Nanobody swaps against a DUF6471 protein from Thiomonas

The target was a DUF6471 domain-containing protein from Thiomonas, and the sequence used may be just one domain of it. The site was a mostly helical surface, with a patch of leucines among arginines and other polar residues.

Target sequence: MLRNERNPGSADGRQAIDWEREARRIIKSLMVRHDCSAKRLSLLLELQGIEIESRALSNRINRGTFSFAFFLQIARCLNVDKVDVRAISRQ

Starting nanobody: QVQLQESGGGLVQAGGSLRLSCAASGNTSSIDDTGWYRQAPGKEREFVAAILGSGLTQYADSVKGRFTISRDNAKNTVYLQMNSLKPEDTAVYYCASLSSKYWGQGTQVTVSS

Co-folded model of the target and the binder:
Amino acid sequence: MLRNERNPGSADGRQAIDWEREARRIIKSLMVRHDCSAKRLSLLLELQGIEIESRALSNRINRGTFSFAFFLQIARCLNVDKVDVRAISRQ
Amino acid sequence: QVQLQESGGGLVQAGGSLRLSCAASGNTSSIDDTGWYRQAPGKEREFVAAILGSGLTQYADSVKGRFTISRDNAKNTVYLQMNSLKPEDTAVYYCASLSSKYWGQGTQVTVSS
């Protein structure tokens, strides 16, 4: 993969959003909220028929390039009702 | 080491209810991340329900709305309340420590039509 950098100097003066970091942050915050380590999440995914080793799971989450289908699988494991996407970039 | 003992199985008519218990013992005594599995004759073992130390629960789709998993920390016991039982629920039910992969010896549930 080529360099993954923000767009410097956007036309409206705002910093470009690092979408991969924001995706990582969303999953990580859900995991913290539910006291669910990568090891626990790997076990929950396995229980639902999705085999992924905990180290591979952590790496995939940390890259922030996971598919939306993968996000849905995680959200199901954590009983997530909704995700507030309006908070992206407001920090 | 955690030792897990299931109880509460038996014969019940379709539409009936049973409550399974999984009691933990041993020098750690914590029931943090516990799951229920089941295995019907000639079939692979399948996931039924889980409860994590945080209280997060997860259910197989086939049992959602009918089964409820819960925990009593004072008794070191996890329960599986099974309502609206169907003949397809007939199996040996095992409880397991999800993090350490320890299994109980199983309890038979038989649902007659």
């Amino acid at each position: 993969m080529l360099r993954n950098e923000r767009n410097p100097g956007s036309a409206d003066g705002r910093q470009a959003i690092d979408w991969e970091r924001e995706a990582r942050r969303i999953i990580k915050s859900l995991m913290v909220r539910h006291d669910c380590s990568a090891k626990r999440l790997s076990l929950l995914l396995e229980l639902q028929g999705i085999e992924i080793e905990s180290r591979a799971l952590s790496n995939r989450i940390n890259r922030g390039t996971f598919s939306f289908a993968f996000f849905l699988q995680i959200a199901r494991c954590l009983n997530v009702d909704k995700v507030d996407v309006r908070a992206i970039s407001r920090q | 080491q955690v030792q897990l003992q299931e109880s509460g199985g038996g014969l019940v008519q379709a539409g009936g209810s049973l409550r399974l218990s999984c009691a933990a013992s041993g020098n750690t005594s914590s029931i943090d991340d516990t799951g229920w599995y089941r295995q019907a004759p000639g079939k692979e073992r399948e996931f039924v329900a889980a409860i994590l130390g945080s209280g997060l629960t997860q259910y197989a789709d086939s049992v959602k709305g009918r089964f409820t998993i819960s925990r009593d920390n004072a008794k070191n016991t996890v329960y599986l309340q099974m309502n609206s039982l169907k003949p397809e629920d007939t199996a040996v039910y095992y409880c397991a420590s999800l993090s350490s992969k320890y299994w109980g010896q199983g309890t038979q549930v038989t649902v007659s039509s």

Every structure here, and every verdict on whether a swap strengthened, weakened or preserved binding, came from computation rather than measurement. Residues are numbered sequentially along each chain, not by an antibody scheme. Each round made one or two swaps in the best nanobody so far, the incumbent, and was compared with it.

In the starting model, the nanobody's Asp33 in CDR1 formed a salt bridge with target Arg40. From CDR2, Leu52 and Gln58 lay against target Leu44, Leu56 rested on target Leu78 and Asn79, and the backbone of Thr57 hydrogen-bonded to that same asparagine. Framework residues Tyr37 and Phe47 covered target Leu47.

The first round introduced Asp32Glu + Ser54Arg, in CDR1 and CDR2, and the variant was predicted to come out ahead of the starting design. Asp32 had only grazed target Arg40, whereas glutamate, one methylene longer, formed a salt bridge with it. At position 54, a hydrogen bond to the backbone of target His34 gave way to packing against target Asp35. Nanobody Leu52 also gained contact with target Leu43, while Leu56 lost target Asn79. The salt bridge was an appealing explanation, but the swaps came together, so neither could take sole credit. Both were carried forward.

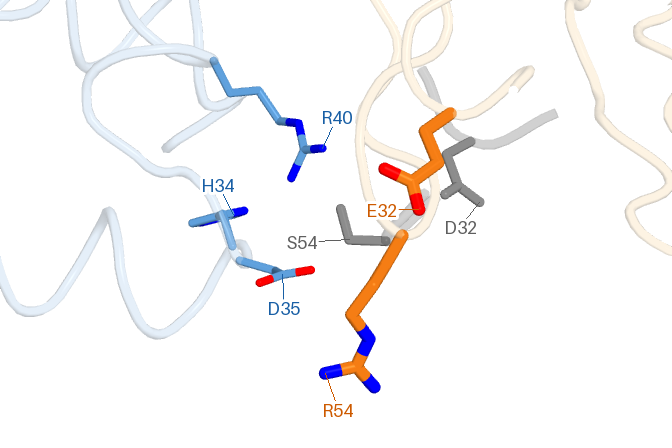
Asp32Glu + Ser54Arg near target His34, Asp35 and Arg40, with old side chains in gray, new ones in orange and target residues in blue. Only one of the repeated predictions is pictured each time, with dashes for its possible hydrogen bonds; a bond that most other predictions lack is treated as absent in the text.

Grafting Ser100Arg onto the incumbent's CDR3 left its predicted grip about the same. Neither serine nor arginine made a steady contact with the target, so the added length and charge apparently had nothing to act on. Ser100 stayed.

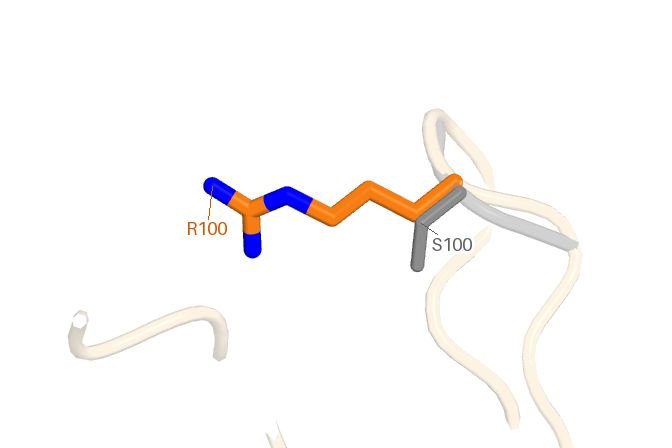
Ser100Arg, with no target residue close enough to be drawn.

Computed affinity after Leu52Ile, in CDR2, stood roughly level with the incumbent's. Leucine had packed against target Arg40, Leu43 and Leu44, and isoleucine kept Arg40 and Leu44. Elsewhere, nanobody Leu56 regained target Asn79, and Gln58 bonded to the backbone of target Cys77. These small losses and gains may have cancelled, and the swap was not kept.

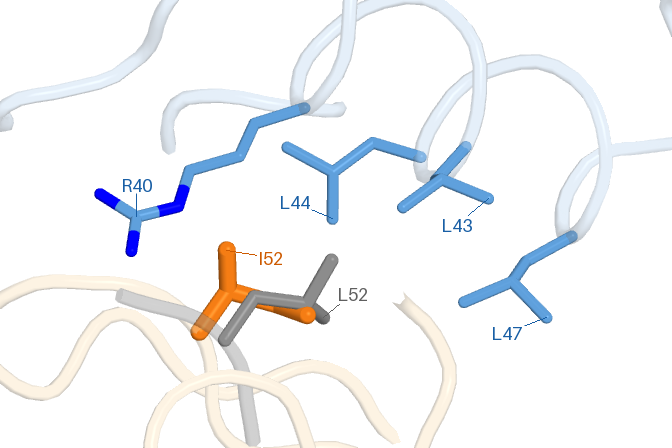
Leu52Ile beside target Arg40, Leu43, Leu44 and Leu47.

With Leu52Phe, the modelled complex was likely no tighter or looser than the incumbent's. The ring kept all three of leucine's partners and reached target Leu47 too, while nanobody Arg54 gained a hydrogen bond to the backbone of target Arg33. The patch evidently had room for a larger hydrophobic group, but more contact brought no clear benefit. Leucine remained.

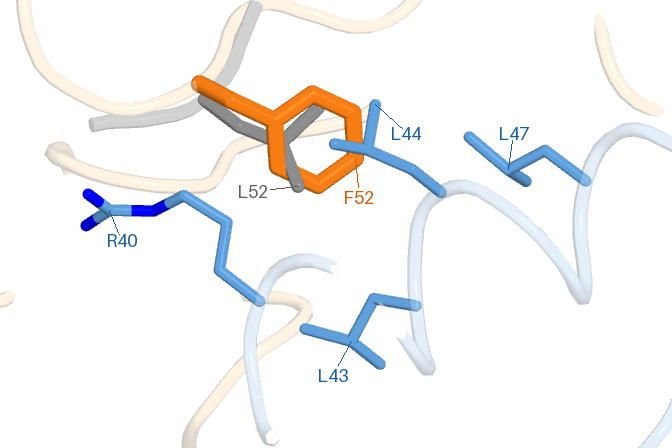
Leu52Phe beside target Arg40, Leu43, Leu44 and Leu47.

The Leu52Met + Arg54Asp variant, with both swaps in CDR2, was predicted to bind far less strongly than the incumbent. It could not be placed reliably on the target, so there were no new contacts to read. Arg54 had lain against target Asp35, and an aspartate there might have been repelled by it. Flexible methionine might also have fitted the target's leucines less well. The two effects could not be separated, and both swaps were dropped.

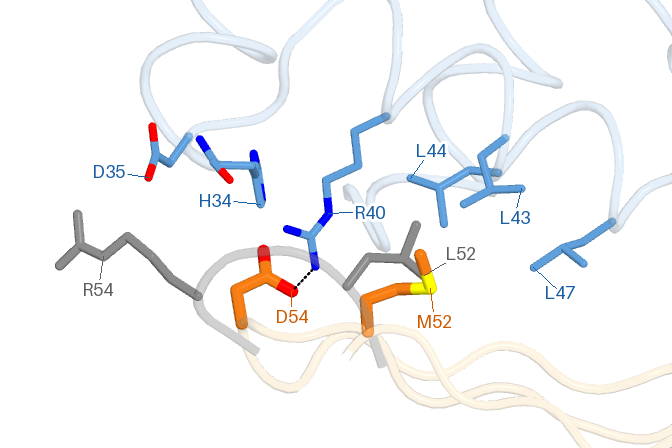
Leu52Met + Arg54Asp with target His34, Asp35, Arg40, Leu43, Leu44 and Leu47.

Leu52Glu + Gln58Met, also in CDR2, was a large predicted setback, with no trustworthy binding mode. Glutamate put a charge where leucine had met two target leucines, a cost that nearby target Arg40 may not have repaid. Methionine, for its part, could not reproduce the side-chain hydrogen bonding of Gln58, which had bonded to target Gln48 and the backbone of target Leu44. Either could have contributed, and the incumbent stood.

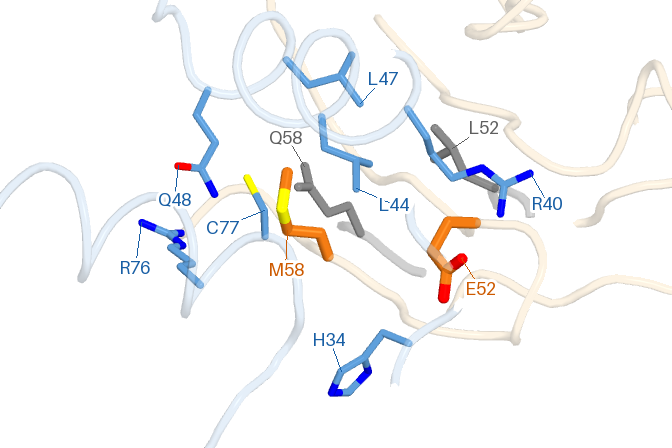
Leu52Glu + Gln58Met among target residues including Arg40, Leu44, Leu47, Gln48 and Cys77.

When Leu52Ser + Lys101Phe was modelled, it came out far behind the incumbent, again without a dependable placement. Lys101, in CDR3, had only brushed target Glu46, whereas Leu52 sat on the hydrophobic patch. I would suspect the small, polar serine of leaving that patch poorly covered, although the phenylalanine was never tested alone. Neither was kept.

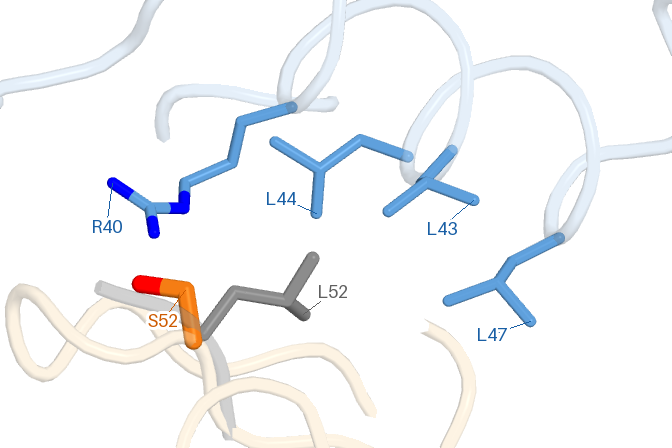
Leu52Ser, with the variant laid onto the earlier design's pose, beside target Arg40, Leu43, Leu44 and Leu47.

Putting Asp33Ser into CDR1 greatly loosened the predicted grip. Aspartate had formed a salt bridge with target Arg40 and packed against target Leu43, and with serine no convincing complex emerged. Since this was a single swap, the loss belonged to position 33. The likeliest reason was the missing carboxylate, for which neighbouring Glu32 apparently could not cover. Asp33 stayed.

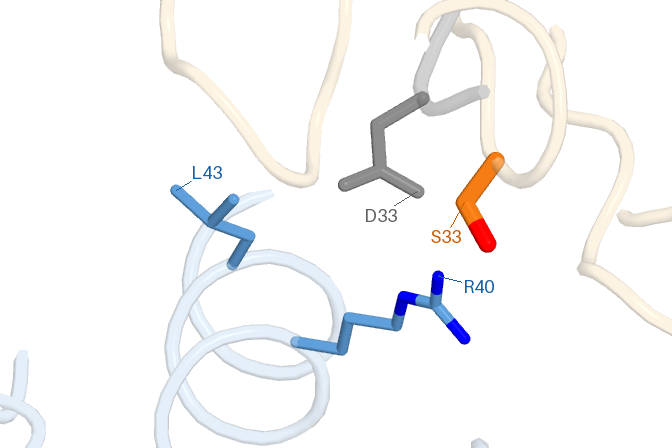
Asp33Ser beside target Arg40 and Leu43.

Computed affinity after Asp33Ala + Leu98Ile fell far below the incumbent's, and the placement was again uncertain. Alanine removed the same carboxylate, while isoleucine reshaped a CDR3 side chain that had rested on target Leu43. Given the serine result, losing Asp33 could have been enough, so the round said little about Ile98. Both swaps were discarded.

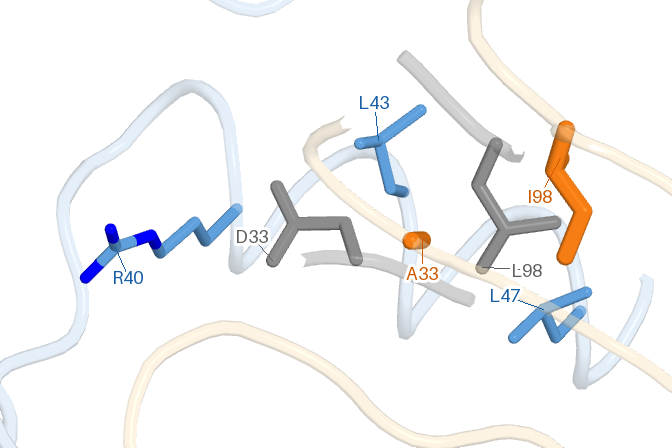
Asp33Ala + Leu98Ile beside target Arg40, Leu43 and Leu47.

With Gln58Asn + Leu98Phe, in CDR2 and CDR3, the modelled complex was likely tighter than the incumbent's. The shorter asparagine still packed on target Leu44 but gave up glutamine's hydrogen bonds and its contact with target Gln48. Phenylalanine took over leucine's place on target Leu43, and the backbone of nanobody Arg54 gained a bond to target Asp35. A broad ring may have covered Leu43 better, but the contacts did not clearly explain the gain or assign it to either swap. This pair entered the incumbent.

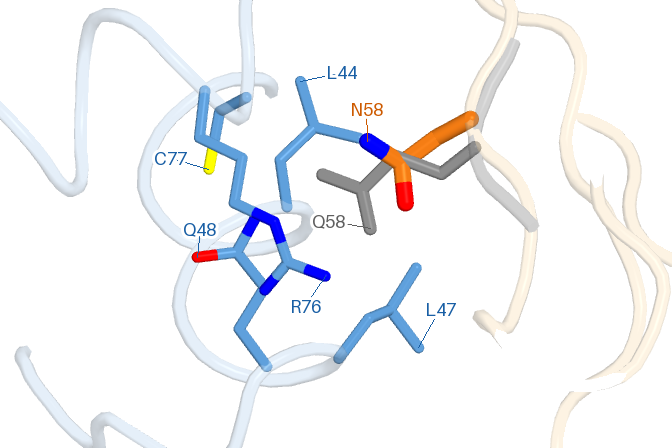
Gln58Asn with target Leu44, Leu47, Gln48, Arg76 and Cys77.

The Arg54Ser reversion was predicted to bind about as strongly as the new incumbent. In that model, arginine had bonded to the backbone of target Arg33 and engaged target Asp35 through packing, a backbone hydrogen bond and a salt bridge. Serine replaced all this with a bond to the backbone of target His34. Other contacts shifted both ways: nanobody Phe98 reached target Leu47, for instance, while Leu56 lost target Cys36 and Leu44. Arginine stayed, though its well-connected appearance seemed to be worth little.

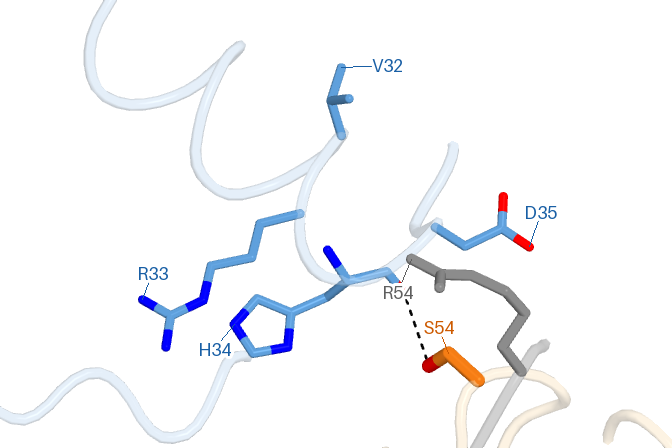
Arg54Ser beside target Val32, Arg33, His34 and Asp35.

Arg54His + Thr57Asn, both in CDR2, amounted to a major predicted setback. Histidine kept only the packing against target Asp35, and Asn57 scarcely reached target Asn79, losing the backbone hydrogen bond that threonine had made. Because serine had been tolerated at 54, the loss of arginine's interactions was an unlikely explanation by itself. A poorly fitting histidine or a disturbed backbone at 57 was more plausible, and neither swap survived.

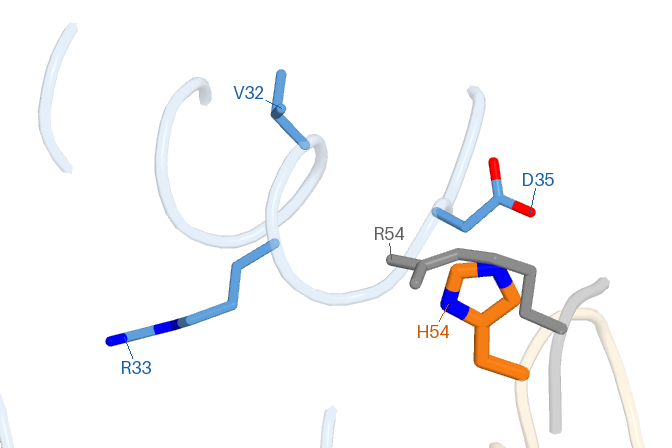
Arg54His beside target Val32, Arg33 and Asp35.

Tested next, Thr57Asn + Phe98Leu came out behind the incumbent in the prediction. Position 57 again lost its backbone bond to target Asn79, the restored Leu98 hardly touched target Leu43, and nanobody Arg54 lost its backbone bond to target Asp35. Asparagine has a backbone just as threonine does, so the recurring loss suggested that the β-branched threonine helped hold this stretch in position. The smaller side chain at 98 may have added to the cost. The incumbent was retained.

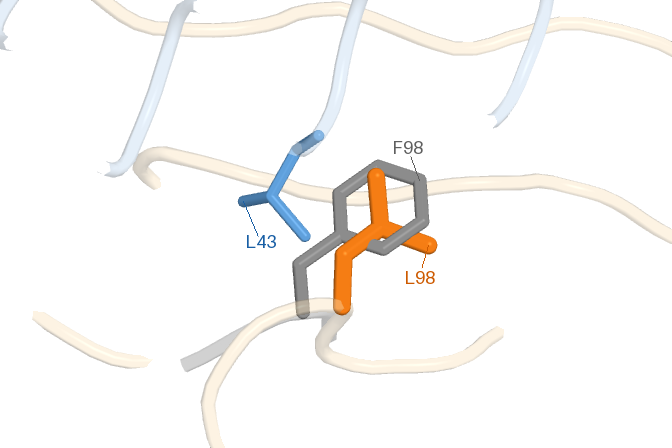
Phe98Leu beside target Leu43.

Grafting Leu56Phe onto CDR2 weakened the predicted grip severely. Leucine had nestled among target His34, Cys36, Leu44 and Leu78. Phenylalanine kept most of these partners, losing Cys36 and picking up Asn79, a modest change that did not account for so large a drop. Perhaps the flat, rigid ring was the wrong shape for this recess. Leu56 stayed.

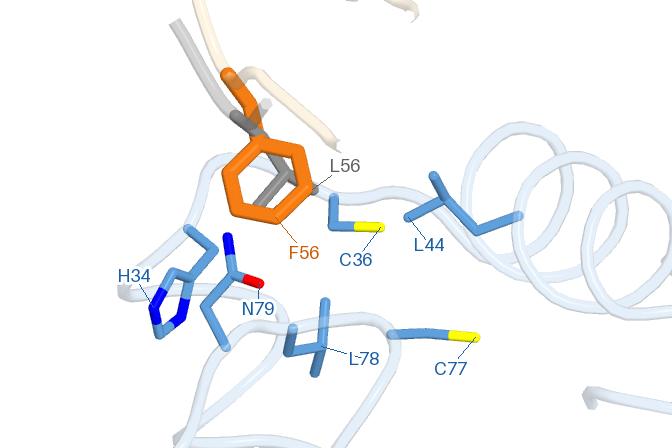
Leu56Phe among target His34, Cys36, Leu44, Cys77, Leu78 and Asn79.

Predicted affinity after Arg54Asn + Phe98Ser stood far below the incumbent's, and the nanobody sat differently on the target. Asn54 had left target Arg33 and Asp35 and merely skimmed target Arg76. Ser98 had left target Leu43, and its backbone bonded to target Asn79. Removing the hydrophobic cover from Leu43 might have destabilized the earlier arrangement, though the asparagine could not be excused. Both swaps were rejected.

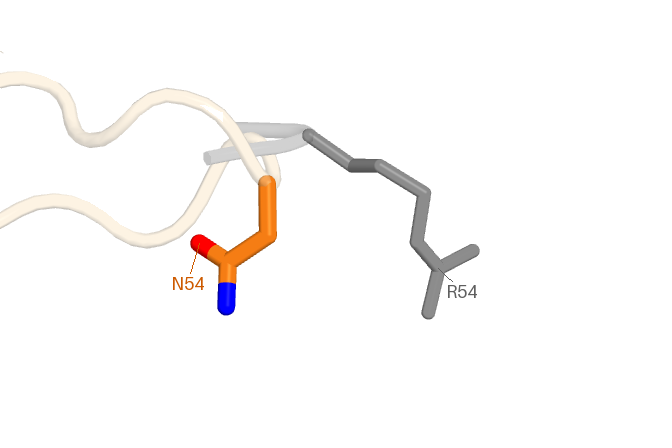
Arg54Asn, with the old binder laid onto the new pose and no target residue close enough to be drawn.

With Leu52Val, the modelled complex was likely tighter than the incumbent's. Valine kept target Arg40 and Leu44 and let go of Leu43. Along CDR2, Leu56 gained target Asn79, Asn58 gained target Cys77, and the backbone of Tyr59 bonded to target Gln48, while Arg54 lost its backbone bond to target Asp35. The compact side chain may have let the loop settle more favorably. Isoleucine had made the same direct contacts without a gain, but it was larger and had been tried in an earlier background. Valine was carried forward.

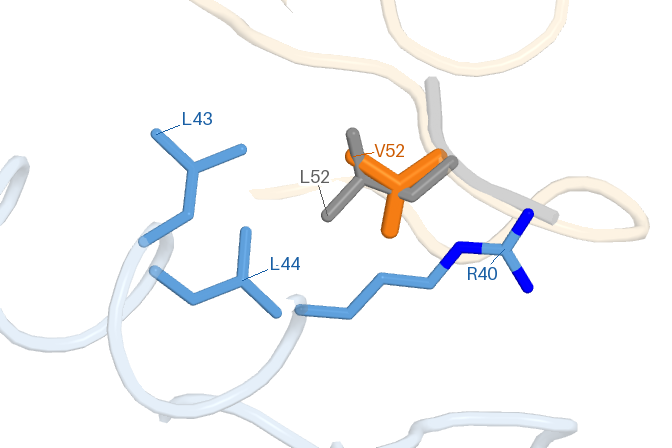
Leu52Val beside target Arg40, Leu43 and Leu44.

In this background, the Arg54Ser variant seemed from the computation to bind about as strongly as the incumbent. Arginine had only packed against target Asp35. Serine did likewise and added a backbone hydrogen bond to it, while nanobody Leu56 lost target Asn79. Once more, a positive charge at 54 appeared dispensable, which hinted that Glu32 had mattered more in the first round. The incumbent kept its arginine.

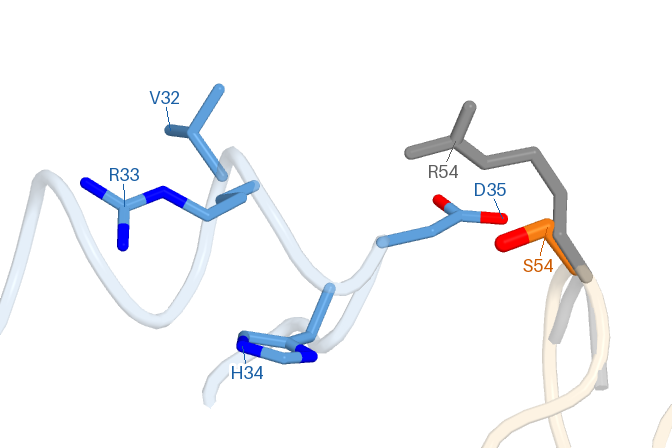
Arg54Ser with target Val32, Arg33, His34 and Asp35.

The best design overall carried Asp32Glu + Leu52Val + Ser54Arg + Gln58Asn + Leu98Phe. It was predicted to bind far better than the starting nanobody, with a confidently modelled interface.

Final nanobody: QVQLQESGGGLVQAGGSLRLSCAASGNTSSIEDTGWYRQAPGKEREFVAAIVGRGLTNYADSVKGRFTISRDNAKNTVYLQMNSLKPEDTAVYYCASFSSKYWGQGTQVTVSS

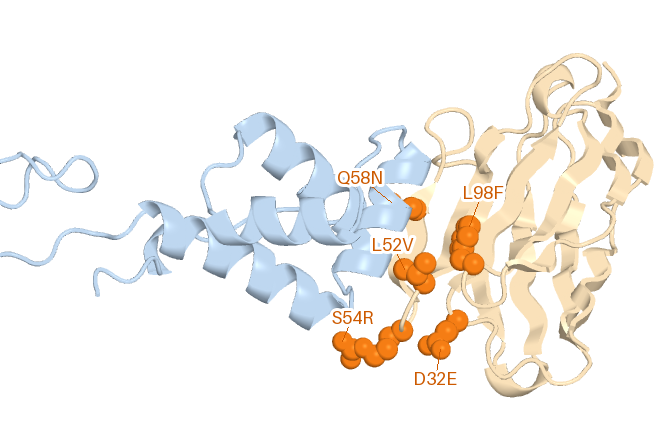
The whole final complex, with the target in pale blue, the nanobody in pale orange and the side chains that differ from the start as orange spheres.

Taken together, the predictions favored acidic side chains facing target Arg40, with the clearest evidence for nanobody Asp33 and support from Glu32. Over the target's leucines they favored hydrophobic residues of suitable shape: valine at 52, where leucine, isoleucine and phenylalanine were also workable, and leucine at 56, in the recess by target Leu78. Phe98, covering target Leu43 and Leu47, and Asn58, against target Leu44 and Cys77, were favored as a pair, and Thr57 preserved the backbone bond to target Asn79. Position 54 accepted arginine or serine, and arginine at 100 added nothing. The framework's Phe47 on target Leu47 and Asp61 salt bridge with target Arg76 were never tested, nor was Lys64, whose like charge sat near that arginine.

The predictions argued most directly against removing the acid at 33 or putting phenylalanine at 56. With less certainty, since these swaps came in pairs, they also disfavored glutamate, serine or methionine at 52, aspartate, histidine or asparagine at 54, asparagine at 57, and a small polar residue at 98.